A tryptophan in a loop is the most distinctive residue of this site on the probable tyrosine-protein phosphatase DG1060. Asparagines and prolines flank it, and a leucine-rich helix lies nearby.

Target: MAHHIPPLNFGMVADDLYRSGQPNELNFPFLEKLQLKKIIFLAPDDPSQQFQNFVEDQDIELIHLGMDTHQNPWNPISEEIVISALKIILNPDNYPLHIMCNLGRHRTGTVVGCLRKLQRWNLTSIFEEYRRFAGSKVKLLNEQFIELFDTDLVTYNNAPQWLYLS

Starting nanobody: QVQLVESGGGLVQAGGSLRLSCAASGFTFKLYITHWYRQAPGKEREWVAAILSGSGETHYADSVKGRFTISRDNAKNTVYLQMNSLKPEDTAVYYCNVATFARGARLYDYWGQGTQVTVSS

Folding the sequences together gives this model.
């Protein structure tokens, strides 16, 4: 009997938009069911060899945005990386789409928090979602990043329909 | 003007200890991370340890975990790196760094001039 085990910290951000930590082999059948077109990978290190093989086998485009942060894992991800990720998220041609880092907590949570800001969520709701996925390891600098992030820096045209429903 | 001044470096025998200091002045940032980095000759700069202002949460590179301790004296606006059980591989210039959001969500780094640590066999 096939079992579909979601990857660590898995969640739905919006229709056909998912978030999680980096999958392992036990999670691959679950990911197949999502019919992913693209993955945004935010971790500084390369994904595992098994995950790279899976992505190639499934004809998924893996977009690695985190490589420049190798030297200091404790700083927030850069404004430039967040803008790049949001531009991908705000293009419906990239869907179904999955955003991940190693644990699906801080880097993923920062990008999603800034997305919620684009959706005009109030900061209380944004931080409640961030903290729910971050757990006991909340990062105050990441929350400050989200608060300070200027959504006018992100340009998009034909955005996904769910952006207009909030 | 932001100023970071490192001190406490020197020559020490393997197995010995040193305490580095980073005295900070010239800013009023509320939330920031203080880092220690090191750079050995001919090598890339390597992150060593971090302490977050406010909470005091600390983090360490695996190569120094258990041997080095970062701490902060808020009254003196000074961060310390206590280095124990030193090895020749710890020989480097040690740099203090402050990272904070100075303008919008853009992270800025401020650097000290560095202090030399030399660990002899």
């Amino acid at each position: 009997m096939a079992h579909h085990i979601p990857p660590l910290n898995f969640g739905m951000v919006a229709d056909d938009l998912y978030r999680s930590g980096q999958p392992n082999e036990l999670n691959f059948p679950f990911l197949e069911k999502l019919q992913l077109k693209k993955i945004i990978f935010l971790a500084p290190d390369d994904p595992s060899q098994q995950f790279q093989n899976f992505v190639e086998d499934q004809d998924i485009e893996l977009i690695h945005l985190g490589m420049d942060t190798h030297q200091n894992p404790w700083n927030p991800i850069s404004e430039e990386i967040v803008i790049s990720a949001l531009k991908i998220i705000l293009n419906p041609d990239n869907y179904p789409l999955h955003i991940m880092c190693n644990l699906g907590r801080h880097r993923t949570g920062t990008v999603v928090g800034c997305l919620r800001k684009l959706q005009r969520w109030n900061l209380t709701s944004i931080f409640e979602e961030y903290r729910r996925f971050a757990g006991s390891k909340v990062k105050l600098l990441n929350e400050q990043f989200i608060e300070l992030f200027d959504t006018d820096l992100v340009t998009y045209n034909n955005a996904p329909q769910w952006l207009y429903l909030s | 003007q932001v100023q970071l001044v490192e001190s406490g470096g020197g020559l020490v025998q393997a197995g010995g200890s040193l305490r580095l200091s980073c005295a900070a002045s010239g800013f009023t940032f509320k939330l920031y991370i203080t880092h220690w980095y090191r750079q050995a000759p001919g090598k890339e700069r390597e992150w060593v340890a971090a302490i977050l202002s406010g909470s005091g949460e600390t983090h360490y590179a695996d190569s120094v975990k258990g041997r080095f301790t970062i701490s902060r004296d808020n009254a003196k606006n000074t961060v310390y790196l206590q280095m124990n059980s030193l090895k020749p591989e710890d020989t480097a210039v040690y740099y203090c760094n402050v990272a904070t959001f100075a303008r919008g969500a853009r992270l800025y780094d401020y650097w000290g001039q560095g202090t030399q640590v030399t660990v002899s066999s």

Every structure and effect described here is a computational prediction, not a measurement. Numbering is sequential along each chain, without an antibody scheme. Substitutions are always in the binder, and the residues they touch are the target's. Each mutant is compared with the parent, the best design so far, which changes only where stated.

Leu52Ala/Ala105Gly/Arg106Leu would impair predicted recognition. True? Leu52 rests on Leu141, Ala105 sits against Phe145, Leu148 and Phe149, and Arg106 grazes Glu79.

Result: True, severely. No reliable complex emerges. Trimming two hydrophobic contacts may be responsible, though no substitution is tested alone.

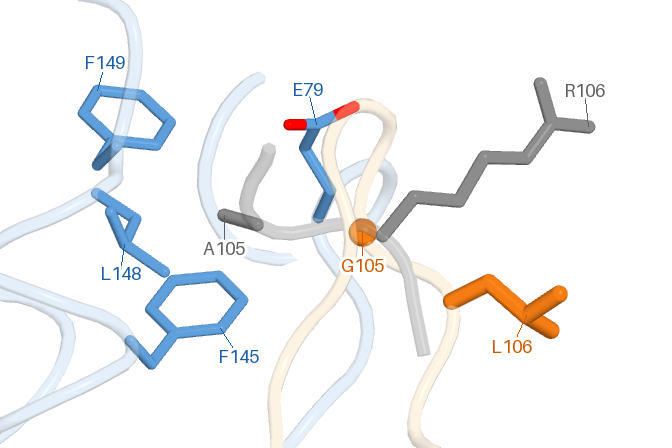
Ala105Gly and Arg106Leu near Glu79, Phe145, Leu148 and Phe149, with old side chains gray, new ones orange and target residues blue. Each close-up shows one of several predicted models, with close polar atoms joined by dashes; the text follows the consensus of the predictions, so the two can differ.

Ala99 in CDR3 only brushes Asn75. Is Ala99Gly expected to bind better or worse than the parent?

Result: Far worse, with no dependable placement. So slight a contact hardly explains this; glycine may loosen the base of CDR3.

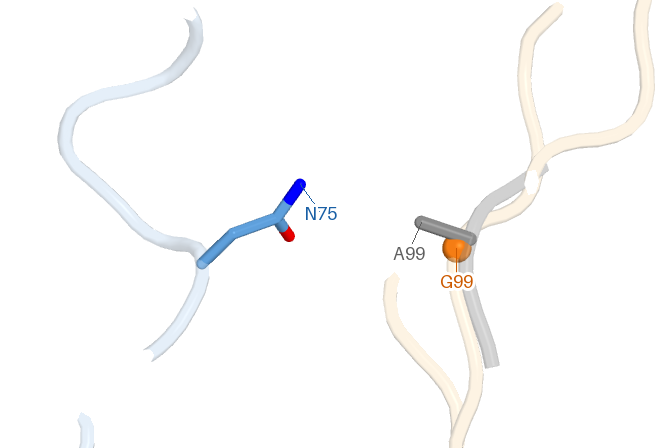
Ala99Gly beside target Asn75.

In CDR1, Leu31 lies against Leu140, Leu141 and Gln144, and Ile33 against Leu141. Judge Leu31Val/Ile33Ala: does modelled binding drop?

Result: Yes, sharply, and the binder's position becomes uncertain. The smaller side chains probably cover the helix's leucines poorly.

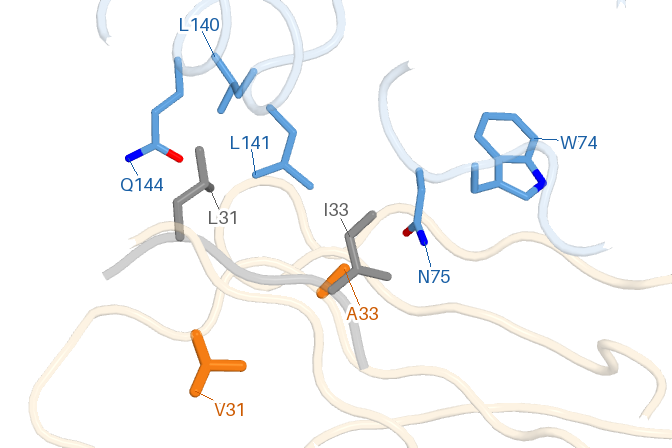
Leu31Val/Ile33Ala, overlaid on the parent's pose, near target Trp74, Leu140, Leu141 and Gln144.

Phe101 in CDR3 contacts Pro76, Leu141, Gln144, Phe145 and Leu148. Following Phe101Leu, how does predicted binding compare?

Result: It is better, and this mutant becomes the parent. Leu101 keeps every partner except Leu148, while binder Trp47 gains Asn72 and Leu52 leaves Leu141. A smaller hydrophobic side chain may settle more easily between the target's loop and helix.

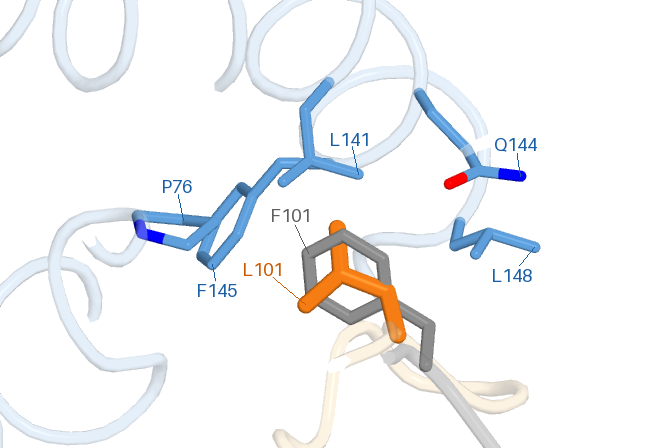
Phe101Leu among target Pro76, Leu141, Gln144, Phe145 and Leu148.

Does Leu31Thr/His59Tyr/Ala102Glu reduce predicted binding? Leu31 covers the helix, His59 in CDR2 leans on Trp74, and Ala102 skims Leu148.

Result: Yes, greatly, leaving no credible arrangement. Polar groups near the target's leucines could be costly, as could a larger ring beside Trp74.

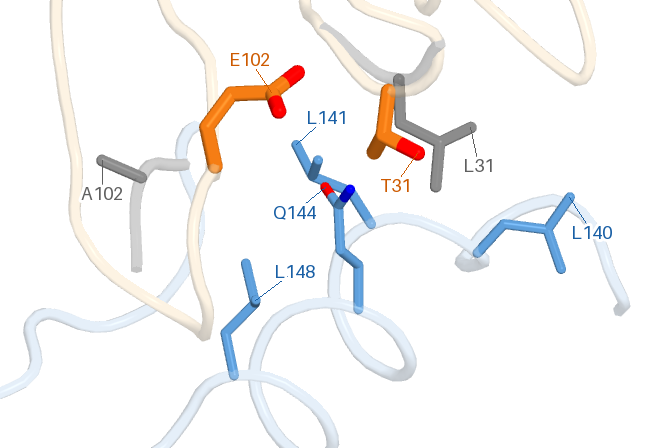
Leu31Thr and Ala102Glu, overlaid on the parent's pose, near target Leu140, Leu141, Gln144 and Leu148.

Should Leu31Val alone, where leucine meets Leu140, Leu141 and Gln144, be considered a predicted downgrade?

Result: Yes, a downgrade. Valine reaches the same residues, but being shorter it presumably fits them less snugly.

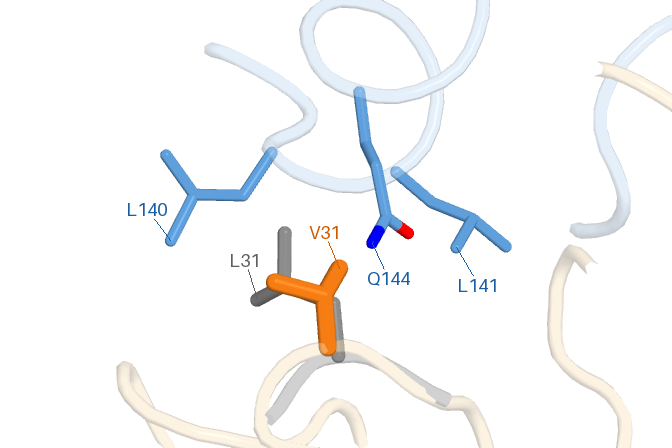
Leu31Val against target Leu140, Leu141 and Gln144.

Leu31Tyr/Ala102Gly, replacing that same leucine and the alanine at the edge of Leu148, would impair predicted recognition. True?

Result: Not true; it stays about steady, and the parent is retained. Tyr31 keeps only Leu140, Gly102 still skims Leu148, and binder Arg106 now lies against Glu79. Changes elsewhere may offset the lost helix contacts.

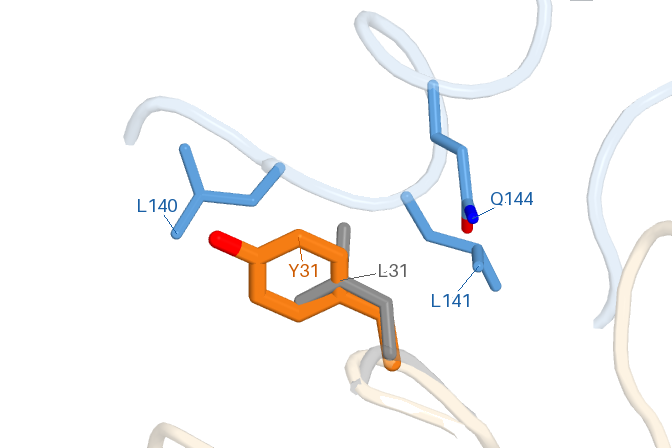
Leu31Tyr near target Leu140, Leu141 and Gln144.

His35 in CDR1 hydrogen-bonds to Asn72 and Asn75, while Ser55 in CDR2 has no stable partner. Is His35Thr/Ser55Ala expected to bind better or worse?

Result: Neither, it is about the same, so the parent stays. Thr35 bonds to Asn72 alone, Ala55 remains unengaged, and binder Trp47 gains Pro73. The Asn75 bond appears dispensable here.

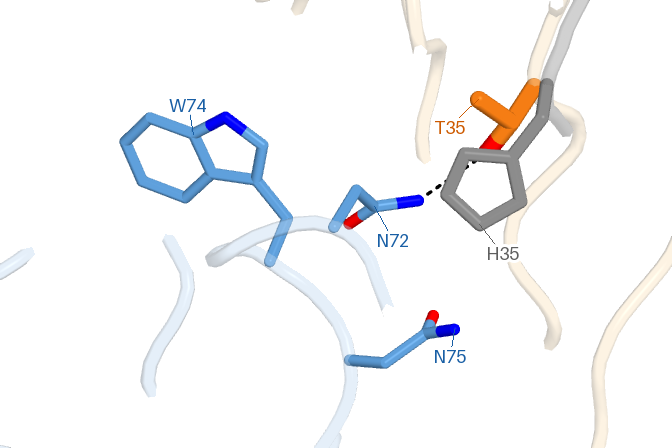
His35Thr near target Asn72, Trp74 and Asn75.

Leu31 and Ile33 share Leu141, and Leu107 in CDR3 rests on Asn75. Judge Leu31Gly/Ile33Thr/Leu107Tyr: does computed binding drop?

Result: Yes, steeply, with no trustworthy complex. CDR1 loses much of its hydrophobic surface and tyrosine may crowd the target's loop, but these effects cannot be separated.

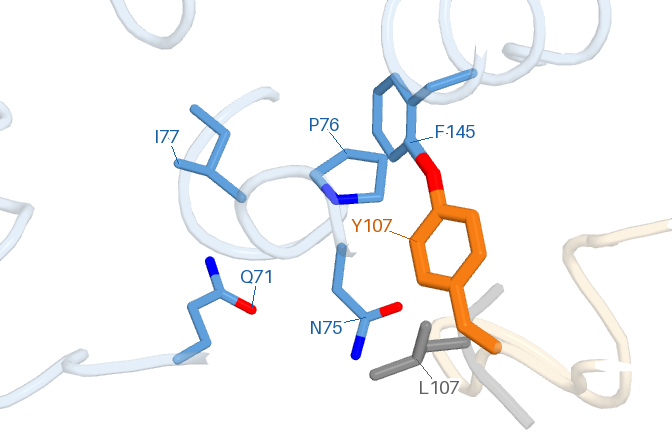
Leu107Tyr near target Gln71, Asn75, Pro76, Ile77 and Phe145.

Thr100 in CDR3 makes no lasting target contact. Following Thr100Ala, how does predicted binding compare?

Result: It is much worse. Ala100 has no partner either, yet binder Leu31 loses Leu140 and Leu141. This suggests an indirect effect through loop shape in this parent.

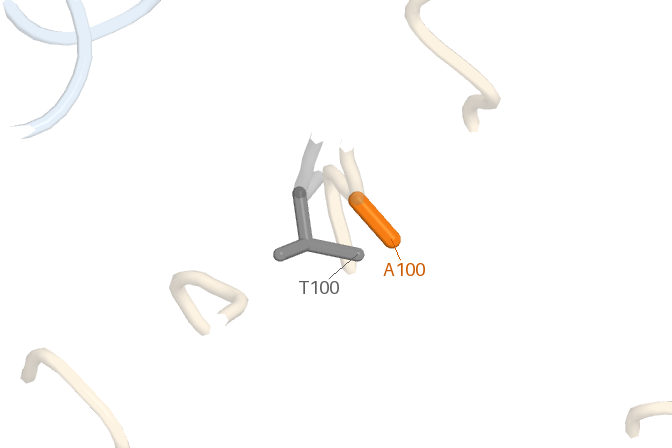
Thr100Ala, with no target residue close enough to draw.

Does Ala99Gly, at the fringe of Asn75, reduce predicted binding now that the parent carries Leu101?

Result: Yes, again drastically, and placement is unreliable. The same loss in both backgrounds suggests that alanine's methyl group supports the binder's own structure.

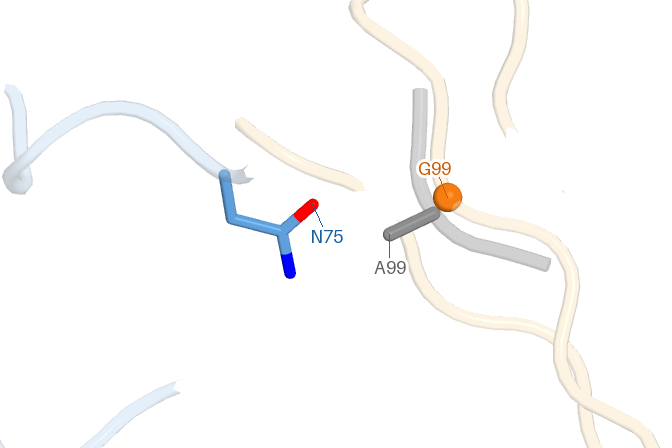
Ala99Gly near target Asn75.

Should Ile33Leu/Glu57Asp/Leu101Gly count as a predicted downgrade? Ile33 meets Leu141, Glu57 in CDR2 grazes Val138 and Lys139, and Leu101 touches Pro76, Leu141, Gln144 and Phe145.

Result: Yes, a large one, without a convincing complex. Removing the central side chain at 101 is the likeliest cause, although it is not isolated.

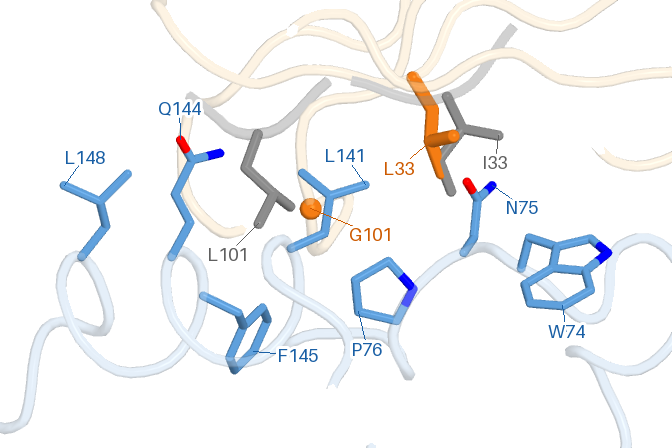
Leu101Gly and Ile33Leu near target Trp74, Pro76, Leu141, Gln144 and Phe145.

Ile33Leu/Arg106Lys would impair predicted recognition. True? In the parent, Ile33 touches Leu141 and Arg106 forms a salt bridge with Glu79.

Result: Not true; it improves, and this becomes the parent. Leu33 reaches Trp74 as well as Leu141, while Lys106 keeps the salt bridge and also lies against Glu79. Either reshaped side chain could account for the gain.

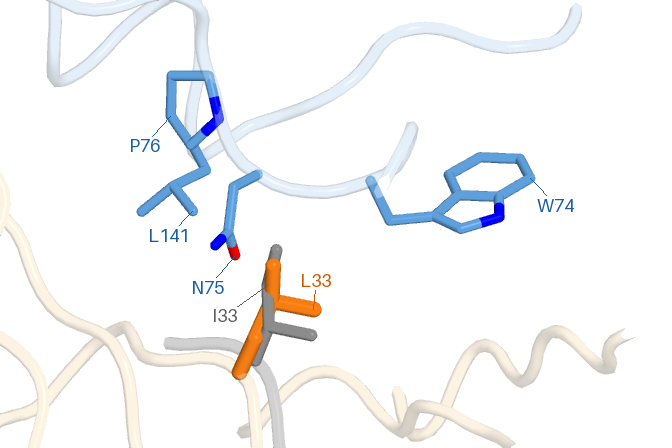
Ile33Leu near target Trp74, Asn75, Pro76 and Leu141.

With Leu31 on the helix and Leu33 spanning Trp74 and Leu141, is Leu31Ile/Leu33Asp expected to bind better or worse?

Result: Far worse. Ile31 merely brushes Leu140, and Asp33 trades its hydrophobic partners for a salt bridge with Lys139. Binder Leu107 gains Pro76, but Leu101 loses it, His35 loses its Asn75 bond, and Gly104 loses a backbone hydrogen bond with Leu148. The new charge pair apparently cannot repay this disruption.

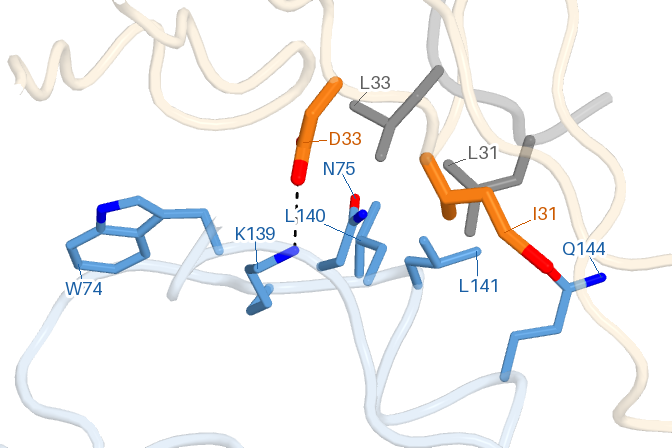
Leu31Ile/Leu33Asp near target Trp74, Lys139, Leu140, Leu141 and Gln144.

In CDR3, Thr100 and Asp109 lack stable partners and Ala102 skims Leu148. Judge Thr100Ala/Ala102Gly/Asp109Glu: does modelled binding drop?

Result: No, it climbs, and all three are carried forward. Ala100 stays unengaged, Gly102 skims Leu148, Glu109 grazes Asn75, and binder Leu107 gains Pro76. These contacts explain little. Since Thr100Ala alone harms an earlier parent, its effect probably depends on the surrounding sequence.

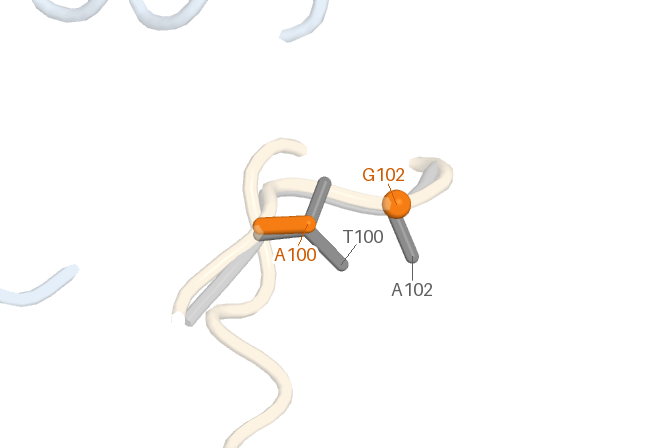
Ala102Gly and Thr100Ala, with no target residue close enough to draw.

Leu31 still meets Leu140, Leu141 and Gln144, and Lys106 pairs with Glu79. Following Leu31Val/Lys106Arg, how does predicted binding compare?

Result: It is much worse. Arginine preserves the salt bridge, but Val31 loses Gln144. Valine's shorter reach is a plausible cause, given its earlier cost alone.

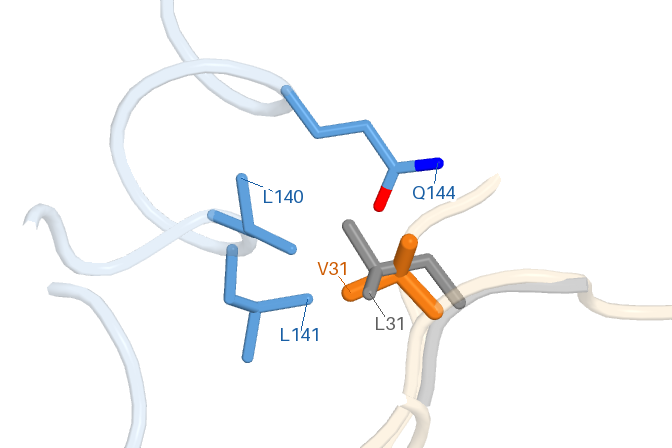
Leu31Val near target Leu140, Leu141 and Gln144.

Does Leu31Val/Gly56Asp/Lys106Arg reduce predicted binding? It alters the same helix contact and salt bridge, plus a CDR2 glycine with no stable partner.

Result: Yes, it reduces it. Val31 again misses Gln144, and Arg106 pairs with Glu79. Asp56 finds no partner, so the contacts do not explain why this loss is milder.

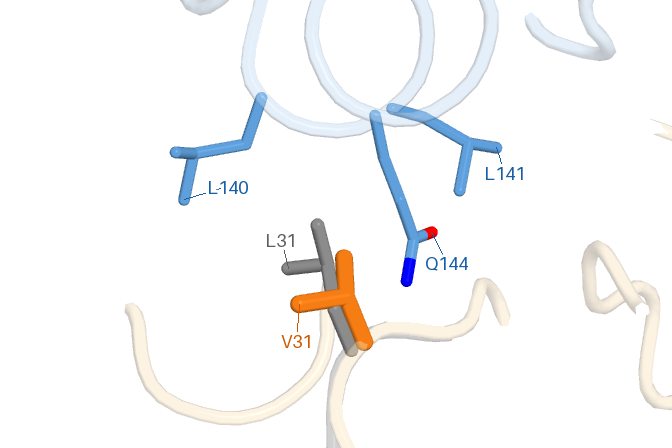
Leu31Val in the triple mutant, beside target Leu140, Leu141 and Gln144.

The best design overall carries Ile33Leu/Thr100Ala/Phe101Leu/Ala102Gly/Arg106Lys/Asp109Glu. Its interface is confidently modelled, and it is predicted to bind far better than the starting nanobody.

Final sequence: QVQLVESGGGLVQAGGSLRLSCAASGFTFKLYLTHWYRQAPGKEREWVAAILSGSGETHYADSVKGRFTISRDNAKNTVYLQMNSLKPEDTAVYYCNVAALGRGAKLYEYWGQGTQVTVSS

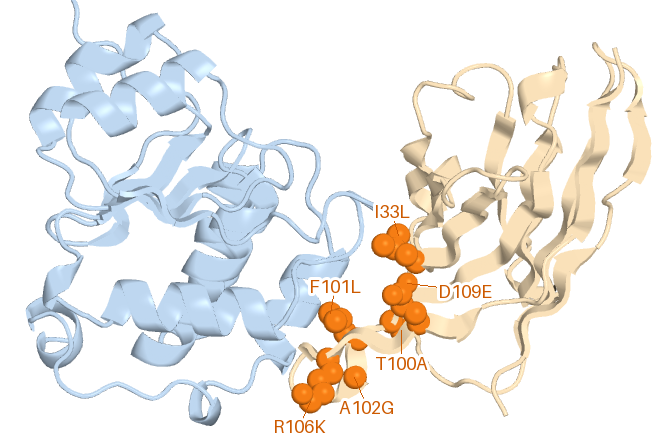
The final complex, with the target pale blue, the binder pale orange and the substituted side chains as orange spheres.

What does this target want from a binder? The predictions favor medium-sized hydrophobic side chains across its helix and tryptophan loop: binder Leu31 on Leu140, Leu141 and Gln144, Leu33 between Trp74 and Leu141, and Leu101 between Pro76 and the helix. Single substitutions support leucine over valine at 31 and over phenylalanine at 101. Leu33 is favored jointly with Lys106, whose positive charge faces Glu79.

Around this core, binder His35 and Tyr37 hydrogen-bond to Asn72, Trp47 and His59 lie against Trp74, Leu52 touches Leu140, and Leu107 covers Asn75 and Pro76. Small residues approach the helix's end, Gly104 bonding to the backbone of Leu148 and Ala105 nestling against Phe145, Leu148 and Phe149. None of these is varied alone, although threonine appears tolerated at 35.

The predictions disfavor glycine at 99 and mutants that put small or charged residues at 31, 33 or 101, even when a new salt bridge results. They also suggest judging CDR3 positions such as 100 together with their neighbors, since a residue can matter without touching the target.